Changes to a minibinder against a DUF4265 domain-containing protein

The target was a DUF4265 domain-containing protein from Actinomycetota.

Target sequence: MRAYLPIGHSGLEAFLAQGSIQLTQIYAATPIFLDENSECDEEEIEYLLAIRAGEAALELRTSLSSPGLVLAIDLEEAQCGENYEEMITVLGPVSWSQVACALLAQEGADELAWFATQEIAPELDSWK

Starting binder sequence: SERKRQIIIATFFVLRDISEPYKEGKLTDEMIEKSVRYRAEKFGGPAIYEDVKRQVLEKLAQL

Predicted complex (target, then binder):
Amino acid sequence: MRAYLPIGHSGLEAFLAQGSIQLTQIYAATPIFLDENSECDEEEIEYLLAIRAGEAALELRTSLSSPGLVLAIDLEEAQCGENYEEMITVLGPVSWSQVACALLAQEGADELAWFATQEIAPELDSWK
Amino acid sequence: SERKRQIIIATFFVLRDISEPYKEGKLTDEMIEKSVRYRAEKFGGPAIYEDVKRQVLEKLAQL
């Protein structure tokens, strides 16, 4: 299941260094979110969740000049817990191998800036 | 504008479509072309094809 994780810079640094992370919640397609957006197909829903994760990521910045950081995560079925409005609980640790890409949010921007997973480590310091 | 939004969304999904072959070092021009055509048609029609293609290629050139 594709999910979108807003994360702070120090959290991303730790996740990369340790190879795993313990999460509580993540943005994913819940019954409530689907009902609230019933006119959207599955791909439009995924895009909306990525945007919502970007908005949340902007709140995790320690500097207003920094981007909001979002990770696209491919969760296993066993990792998907309880459903809330636009989030699910995450069961057990998430591995770095489950990171599909990074998406950067900027305040007022229309789009998220995409980075391949292998670009995260070399770009990390520039995202402070 | 609606056209700008369509281009942004289509580009997002092209980058999603090609991310795994890019990571594996197996991405081809044919894969990019097929994805751009499919996503442009889905989100805006043929009129946005060139803009979506340009944005994808510009992003890949930055990597």

Every statement about binding is a prediction from a modelled interface, with structures and outcomes alike computed rather than measured.

1. With p.Arg39Met included, the binder was predicted to fall far short of the starting design, which remained the baseline. Arg39, in the binder's second helix, had formed a salt bridge with target Glu43. With methionine there, the binder could not be placed reliably on the target, suggesting that this acidic site needed a positively charged partner.

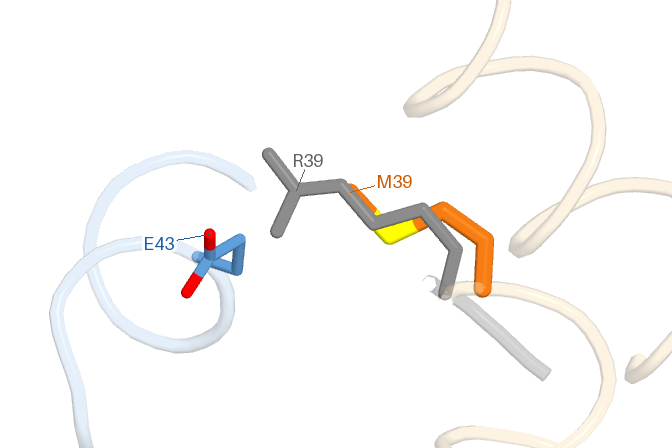
The p.Arg39Met change near target Glu43, with the old side chain gray, the new one orange and the target residue blue. Dashes in these pictures mark polar contacts in a single prediction; the text goes by what most predictions agree on, which may be fewer bonds.

2. Predicted affinity after p.Leu63Tyr improved, and the change was kept. At the binder's C-terminus, leucine had rested against target Trp114 and Glu119. Tyrosine retained both, reached target Phe115 and hydrogen-bonded to the Trp114 backbone. Packing also appeared elsewhere, between binder Lys4, Phe12 and Tyr22 and target Asp110, Tyr4 and Trp114 respectively, so the benefit may not have been purely local.

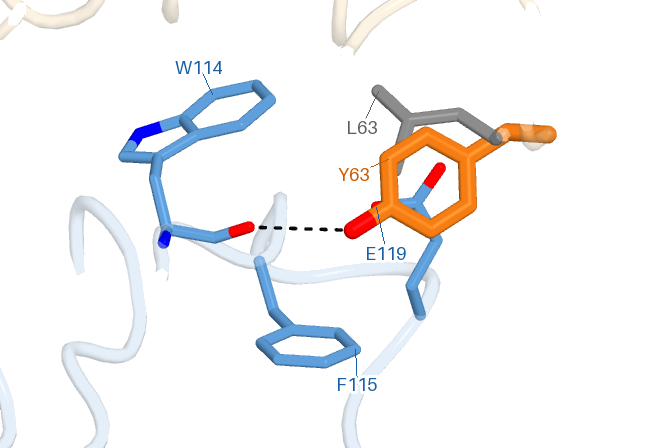
The p.Leu63Tyr change beside target Trp114, Phe115 and Glu119.

3. The binder with p.Tyr63Phe was expected to bind more avidly than the baseline, and replaced it. Removing the hydroxyl ended the hydrogen bond to the backbone of target Trp114, while the ring still lay against Trp114, Phe115 and Glu119. That bond was apparently dispensable, perhaps because it did not repay the cost of taking the hydroxyl out of water.

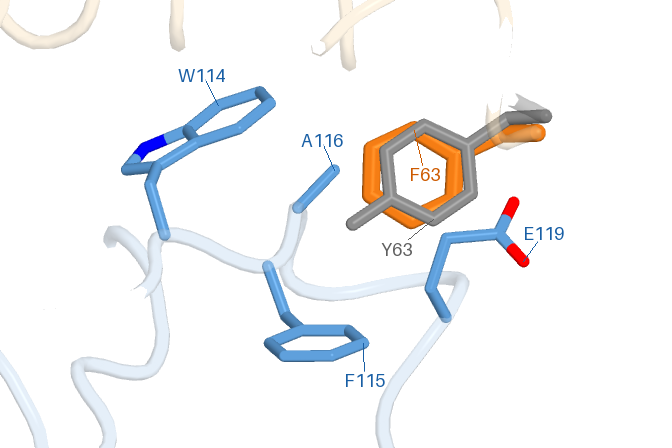
The p.Tyr63Phe change with target Trp114, Phe115, Ala116 and Glu119.

4. As long as it carried p.Ser19Phe, the binder was predicted to underperform the baseline by a wide margin. Ser19, in the binder's first helix, had been hydrogen-bonded to target Trp114, and the variant gave no trustworthy model of the complex. Phenylalanine could not supply that bond and was probably too bulky for the space.

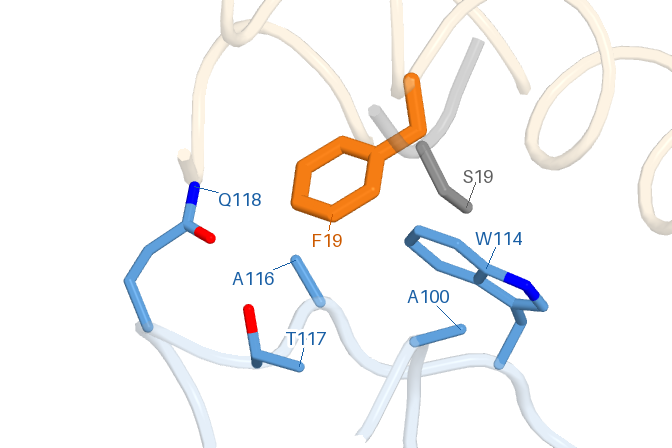
The p.Ser19Phe change among target Ala100, Trp114, Ala116, Thr117 and Gln118.

5. Computed affinity after p.Ile8Ala was sharply reduced. Ile8, in the binder's first helix, had leaned on target Asp110 and Glu111, which alanine scarcely reached. Binder Phe13, Arg16 and Tyr22 also lost their packing against target Tyr47, Arg2 and Trp114 respectively. Even acidic residues offer carbon atoms to pack against, and isoleucine's bulk there may have helped seat the whole helix.

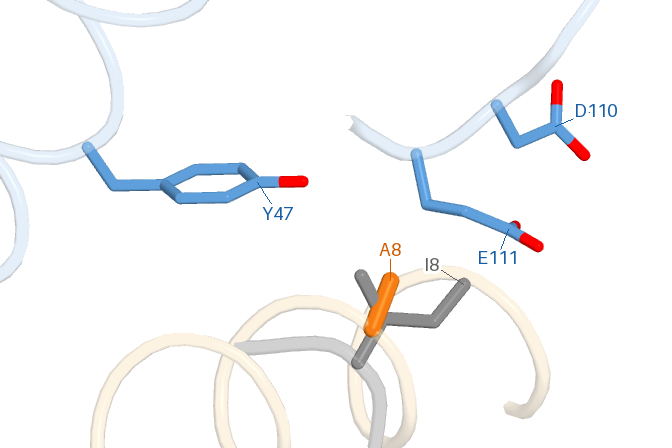
The p.Ile8Ala change near target Tyr47, Asp110 and Glu111.

6. The binder with p.Phe12Thr/p.Lys42Arg was expected to bind far less avidly than the baseline, and its position on the target became uncertain. In the first helix, binder Phe12 had nestled against target Tyr4, Tyr47, Ala50 and Leu103. In the second, binder Lys42 had formed salt bridges with target Asp41 and Glu43. Since arginine preserved the charge, taking the ring off a hydrophobic patch seemed the likelier cause, though neither change was tested alone.

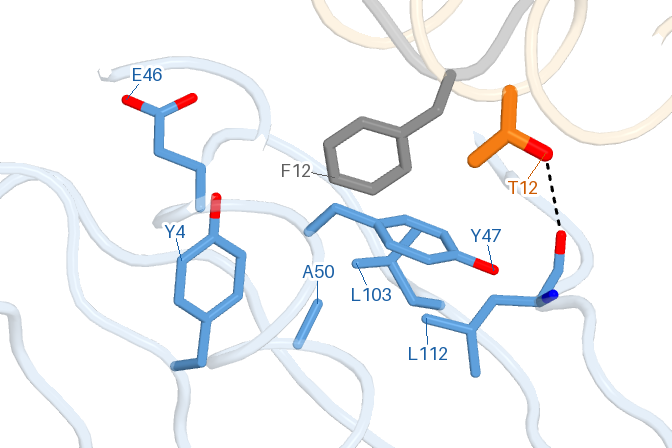
The p.Phe12Thr change among target Tyr4, Glu46, Tyr47, Ala50, Leu103 and Leu112.

7. With p.Phe63Met included, the binder was predicted to underperform the baseline, so Phe63 stayed. Methionine still touched target Trp114 and Glu119 but no longer Phe115. Binder Lys59 gained bonds to target Glu119 and the Trp114 backbone, while binder Phe12, Phe13 and Arg16 lost packing against target Tyr4, Glu46 and Arg2 respectively. The losses along the first helix may have outweighed those gains.

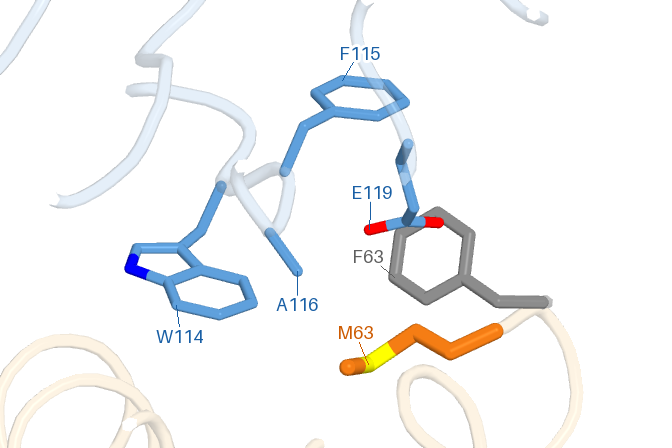
The p.Phe63Met change beside target Trp114, Phe115, Ala116 and Glu119.

8. Modelled affinity after p.Tyr22Thr/p.Lys59Arg improved, and both changes entered the baseline. Lys59, in the binder's third helix, had only grazed target Ala113 and Trp114. Arginine hydrogen-bonded to the Trp114 backbone, lay against Trp114 and Phe115, and formed a salt bridge with target Glu119. In the first helix, binder Thr22 traded tyrosine's packing against target Trp114, Ala116 and Gln118 for a backbone hydrogen bond to Gln118. Binder Lys23 now met target Thr117, and binder Phe63 shifted from target Phe115 to Ala116. Arginine's reach offered a plausible explanation, but the round did not separate the two changes.

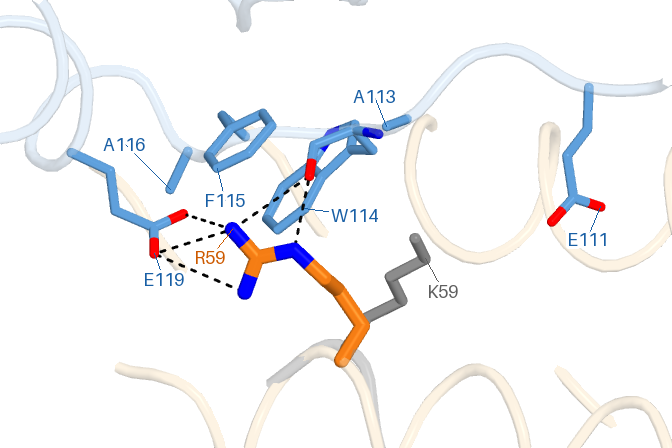
The p.Lys59Arg change with target Glu111, Ala113, Trp114, Phe115, Ala116 and Glu119.

9. The binder with p.Arg59Tyr was expected to bind much less avidly than the baseline. Tyrosine hydrogen-bonded to target Glu111 and touched Ala113 and Trp114, but gave up arginine's links to Glu119, Phe115 and the Trp114 backbone. Binder Ser19 also lost its hydrogen bond to Trp114, and binder Arg16 its packing against target Arg2. A neutral ring apparently could not stand in for the charged guanidinium group.

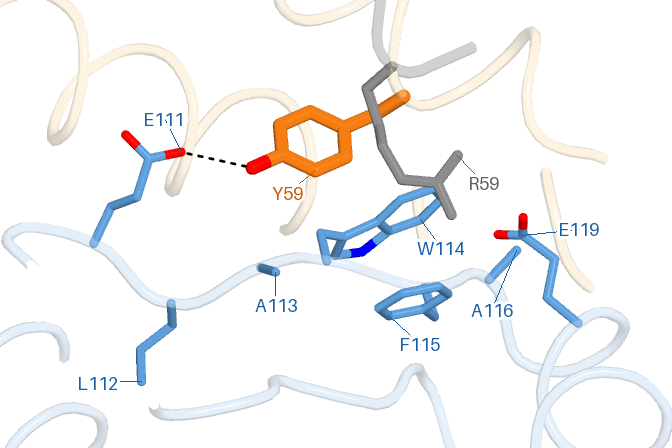
The p.Arg59Tyr change beside target residues Glu111 through Ala116, and Glu119.

10. Carrying p.Ile9Leu/p.Thr11Val/p.Leu15Gln/p.Lys26Leu, the binder was predicted to track the baseline closely, and the set was not adopted. In the first helix, binder Leu9 and Gln15 met target Tyr47 and Trp114 as their predecessors had, and binder Ile8 gained contact with Tyr47. Binder position 11, in that helix, and position 26, in a loop, had no lasting target contact before or after. These sites seemed tolerant, although opposing effects could have cancelled.

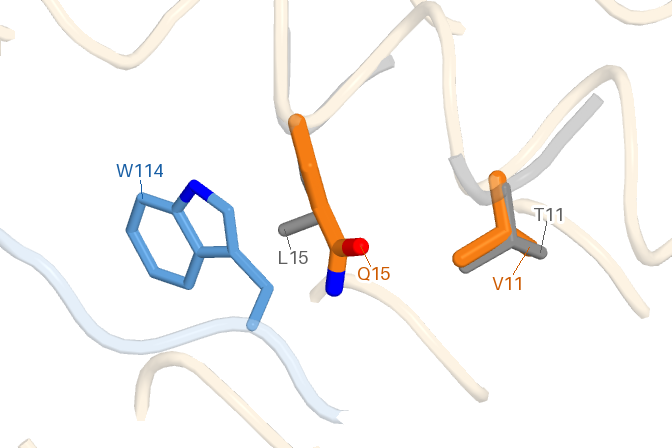
The p.Leu15Gln and p.Thr11Val changes with target Trp114.

11. Predicted affinity after p.Arg59Met dropped steeply. Methionine only brushed target Leu112 and Trp114, making neither arginine's salt bridge to Glu119 nor its bond to the Trp114 backbone. Binder Phe12 also came away from target Leu103. Together with the tyrosine result, this suggested that the site needed charge and suitable hydrogen-bond donors as well as length.

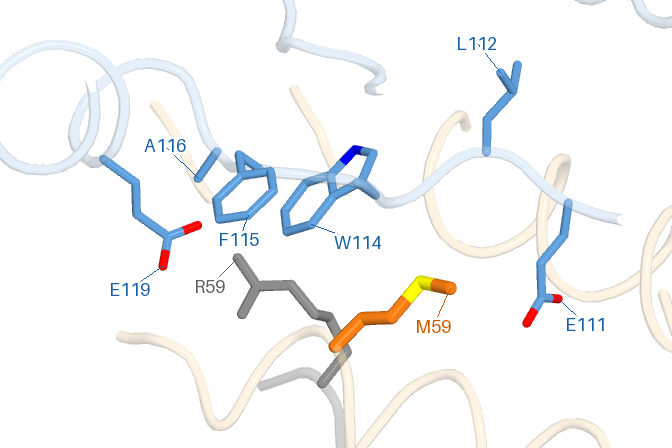
The p.Arg59Met change near target Glu111, Leu112, Trp114, Phe115, Ala116 and Glu119.

12. The binder with p.Arg16Asn/p.Arg59Met was expected to bind far less avidly than the baseline. In the first helix, binder Arg16 had formed a salt bridge with target Glu46 while lying against the like-charged target Arg2, whereas asparagine made only a hydrogen bond to Glu46. Binder Met59 again hardly reached target Leu112 and Trp114. Because p.Arg59Met alone had caused a large predicted loss, the effect of Asn16 remained unclear, beyond its failure to rescue the design.

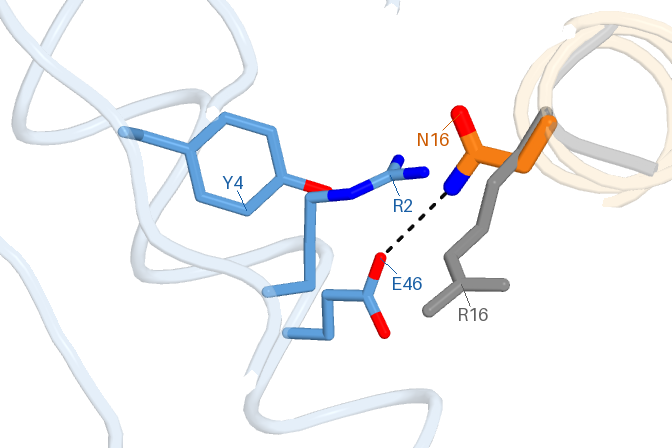
The p.Arg16Asn change with target Arg2, Tyr4 and Glu46.

13. With p.Phe63Ile included, the binder was predicted to outbind the baseline, and the change was carried forward. In the baseline, binder Phe63 had touched only target Ala116 and Glu119. Isoleucine held both and regained Trp114. A compact, branched side chain may have fitted this surface better than a ring once the changes from round 8 were present.

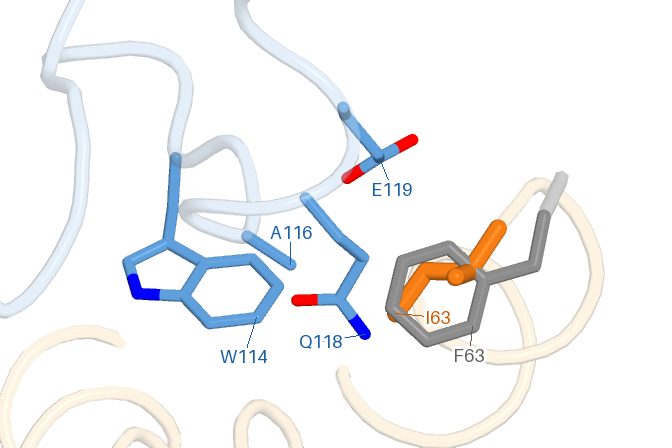
The p.Phe63Ile change beside target Trp114, Ala116, Gln118 and Glu119.

14. Computed affinity after p.Ile9Leu was essentially unchanged, and the binder kept Ile9. Either isomer rested against target Tyr47. In line with round 10, this aromatic surface seemed indifferent to where the aliphatic side chain branched.

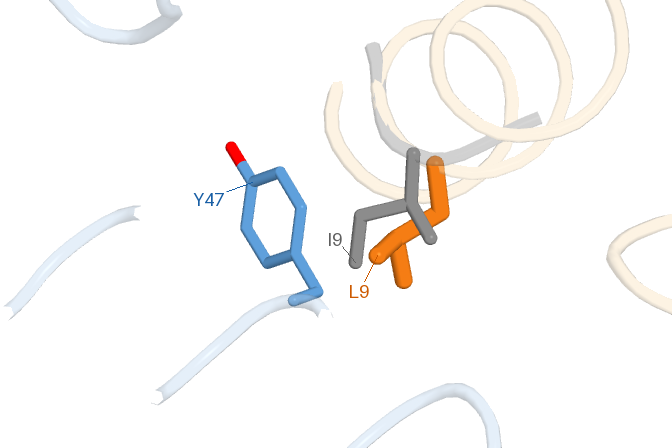
The p.Ile9Leu change next to target Tyr47.

15. The binder with p.Thr22Tyr/p.Arg39Lys/p.Arg59His/p.Ile63Leu was expected to bind much less avidly than the baseline, and no dependable bound arrangement emerged. Beforehand, binder Thr22 had bonded to target Gln118, Arg39 to target Glu43, and Arg59 to target Trp114 and Glu119, while binder Ile63 had covered target Trp114, Ala116 and Glu119. The shorter, mostly neutral His59 was a reasonable suspect given rounds 9 and 11, but any of the four changes could have contributed.

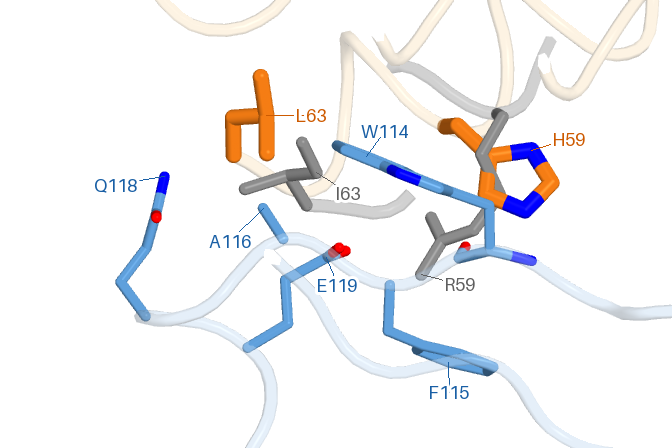
The p.Arg59His and p.Ile63Leu changes with target Trp114, Phe115, Ala116, Gln118 and Glu119.

16. With p.Ile63Val in place, the binder was predicted to stay about level with the baseline, which retained Ile63. Valine preserved the contacts with target Trp114, Ala116 and Glu119 and added Gln118, while binder Leu60 reached Trp114. The added contacts brought no clear advantage, and either beta-branched residue appeared to suit the site.

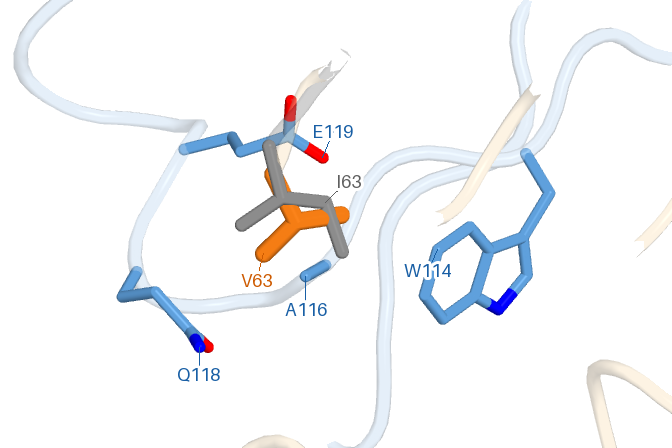
The p.Ile63Val change beside target Trp114, Ala116, Gln118 and Glu119.

17. Modelled affinity after p.Leu15Tyr/p.Glu20Asn/p.Thr22Leu/p.Glu24Asp improved, and all four changes, each in the binder's first helix, were kept. Tyr15 lay against target Trp114 as leucine had, and Leu22 joined it there, giving up threonine's backbone bond to target Gln118. Asn20 hydrogen-bonded to target Asp74, where glutamate had made no stable contact, and position 24 had none with either residue. Binder Ser19 and Leu60 gained packing against target Ala100 and Trp114, while binder Arg59 and Ile63 left target Phe115 and Ala116. Fuller burial of Trp114 and a neutral amide facing Asp74 may both have helped, but no change was isolated.

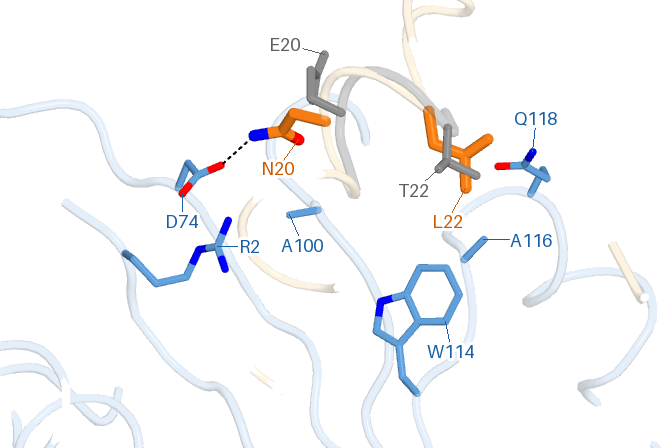
The p.Thr22Leu and p.Glu20Asn changes among target Arg2, Asp74, Ala100, Trp114, Ala116 and Gln118.

The design from round 17 was the best overall, with a confidently modelled interface and far better predicted binding than the start. Its net changes were p.Leu15Tyr/p.Glu20Asn/p.Tyr22Leu/p.Glu24Asp/p.Lys59Arg/p.Leu63Ile.

Final binder sequence: SERKRQIIIATFFVYRDISNPLKDGKLTDEMIEKSVRYRAEKFGGPAIYEDVKRQVLERLAQI

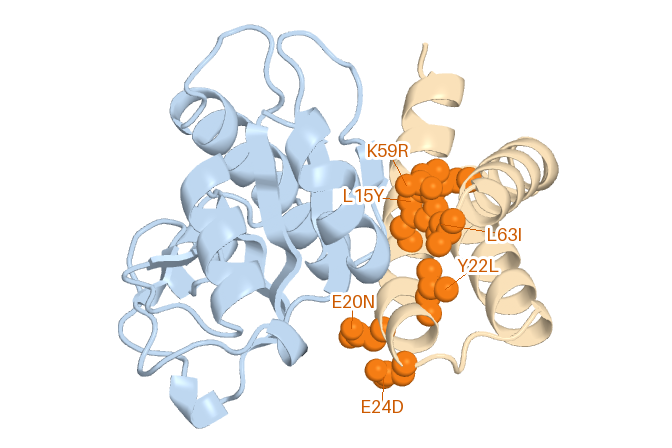
The whole final complex, with the target pale blue, the binder pale orange and side chains that differ from the start as orange spheres.

The predictions favored a binder that surrounded target Trp114, here with Tyr15, Ser19, Leu22, Arg59, Leu60 and Ile63. Binder position 59 did best with arginine, which reached both the Trp114 backbone and target Glu119. Position 63 favored isoleucine or valine once Arg59 was present, and position 19 appeared to need a small side chain. Binder Tyr15, Leu22 and Asn20, the last facing target Asp74, were supported only as part of a group.

The favored designs also laid hydrophobic side chains of the first helix on the target. Binder Phe12 covered target Tyr4, Tyr47, Ala50 and Leu103, binder Phe13 and either isoleucine or leucine at position 9 adjoined Tyr47, and binder Ile8 supplied bulk against target Asp110 and Glu111. Around this core, positive binder residues met the target's acids: Lys4 with Asp110, Arg16 with Glu46, Arg39 with Glu43, and Lys42 with Asp41 and Glu43. The predictions argued against uncharged replacements for binder Arg39 or Arg59, a bulky ring at position 19, trimming Ile8 to alanine and, less certainly, removing the ring of Phe12.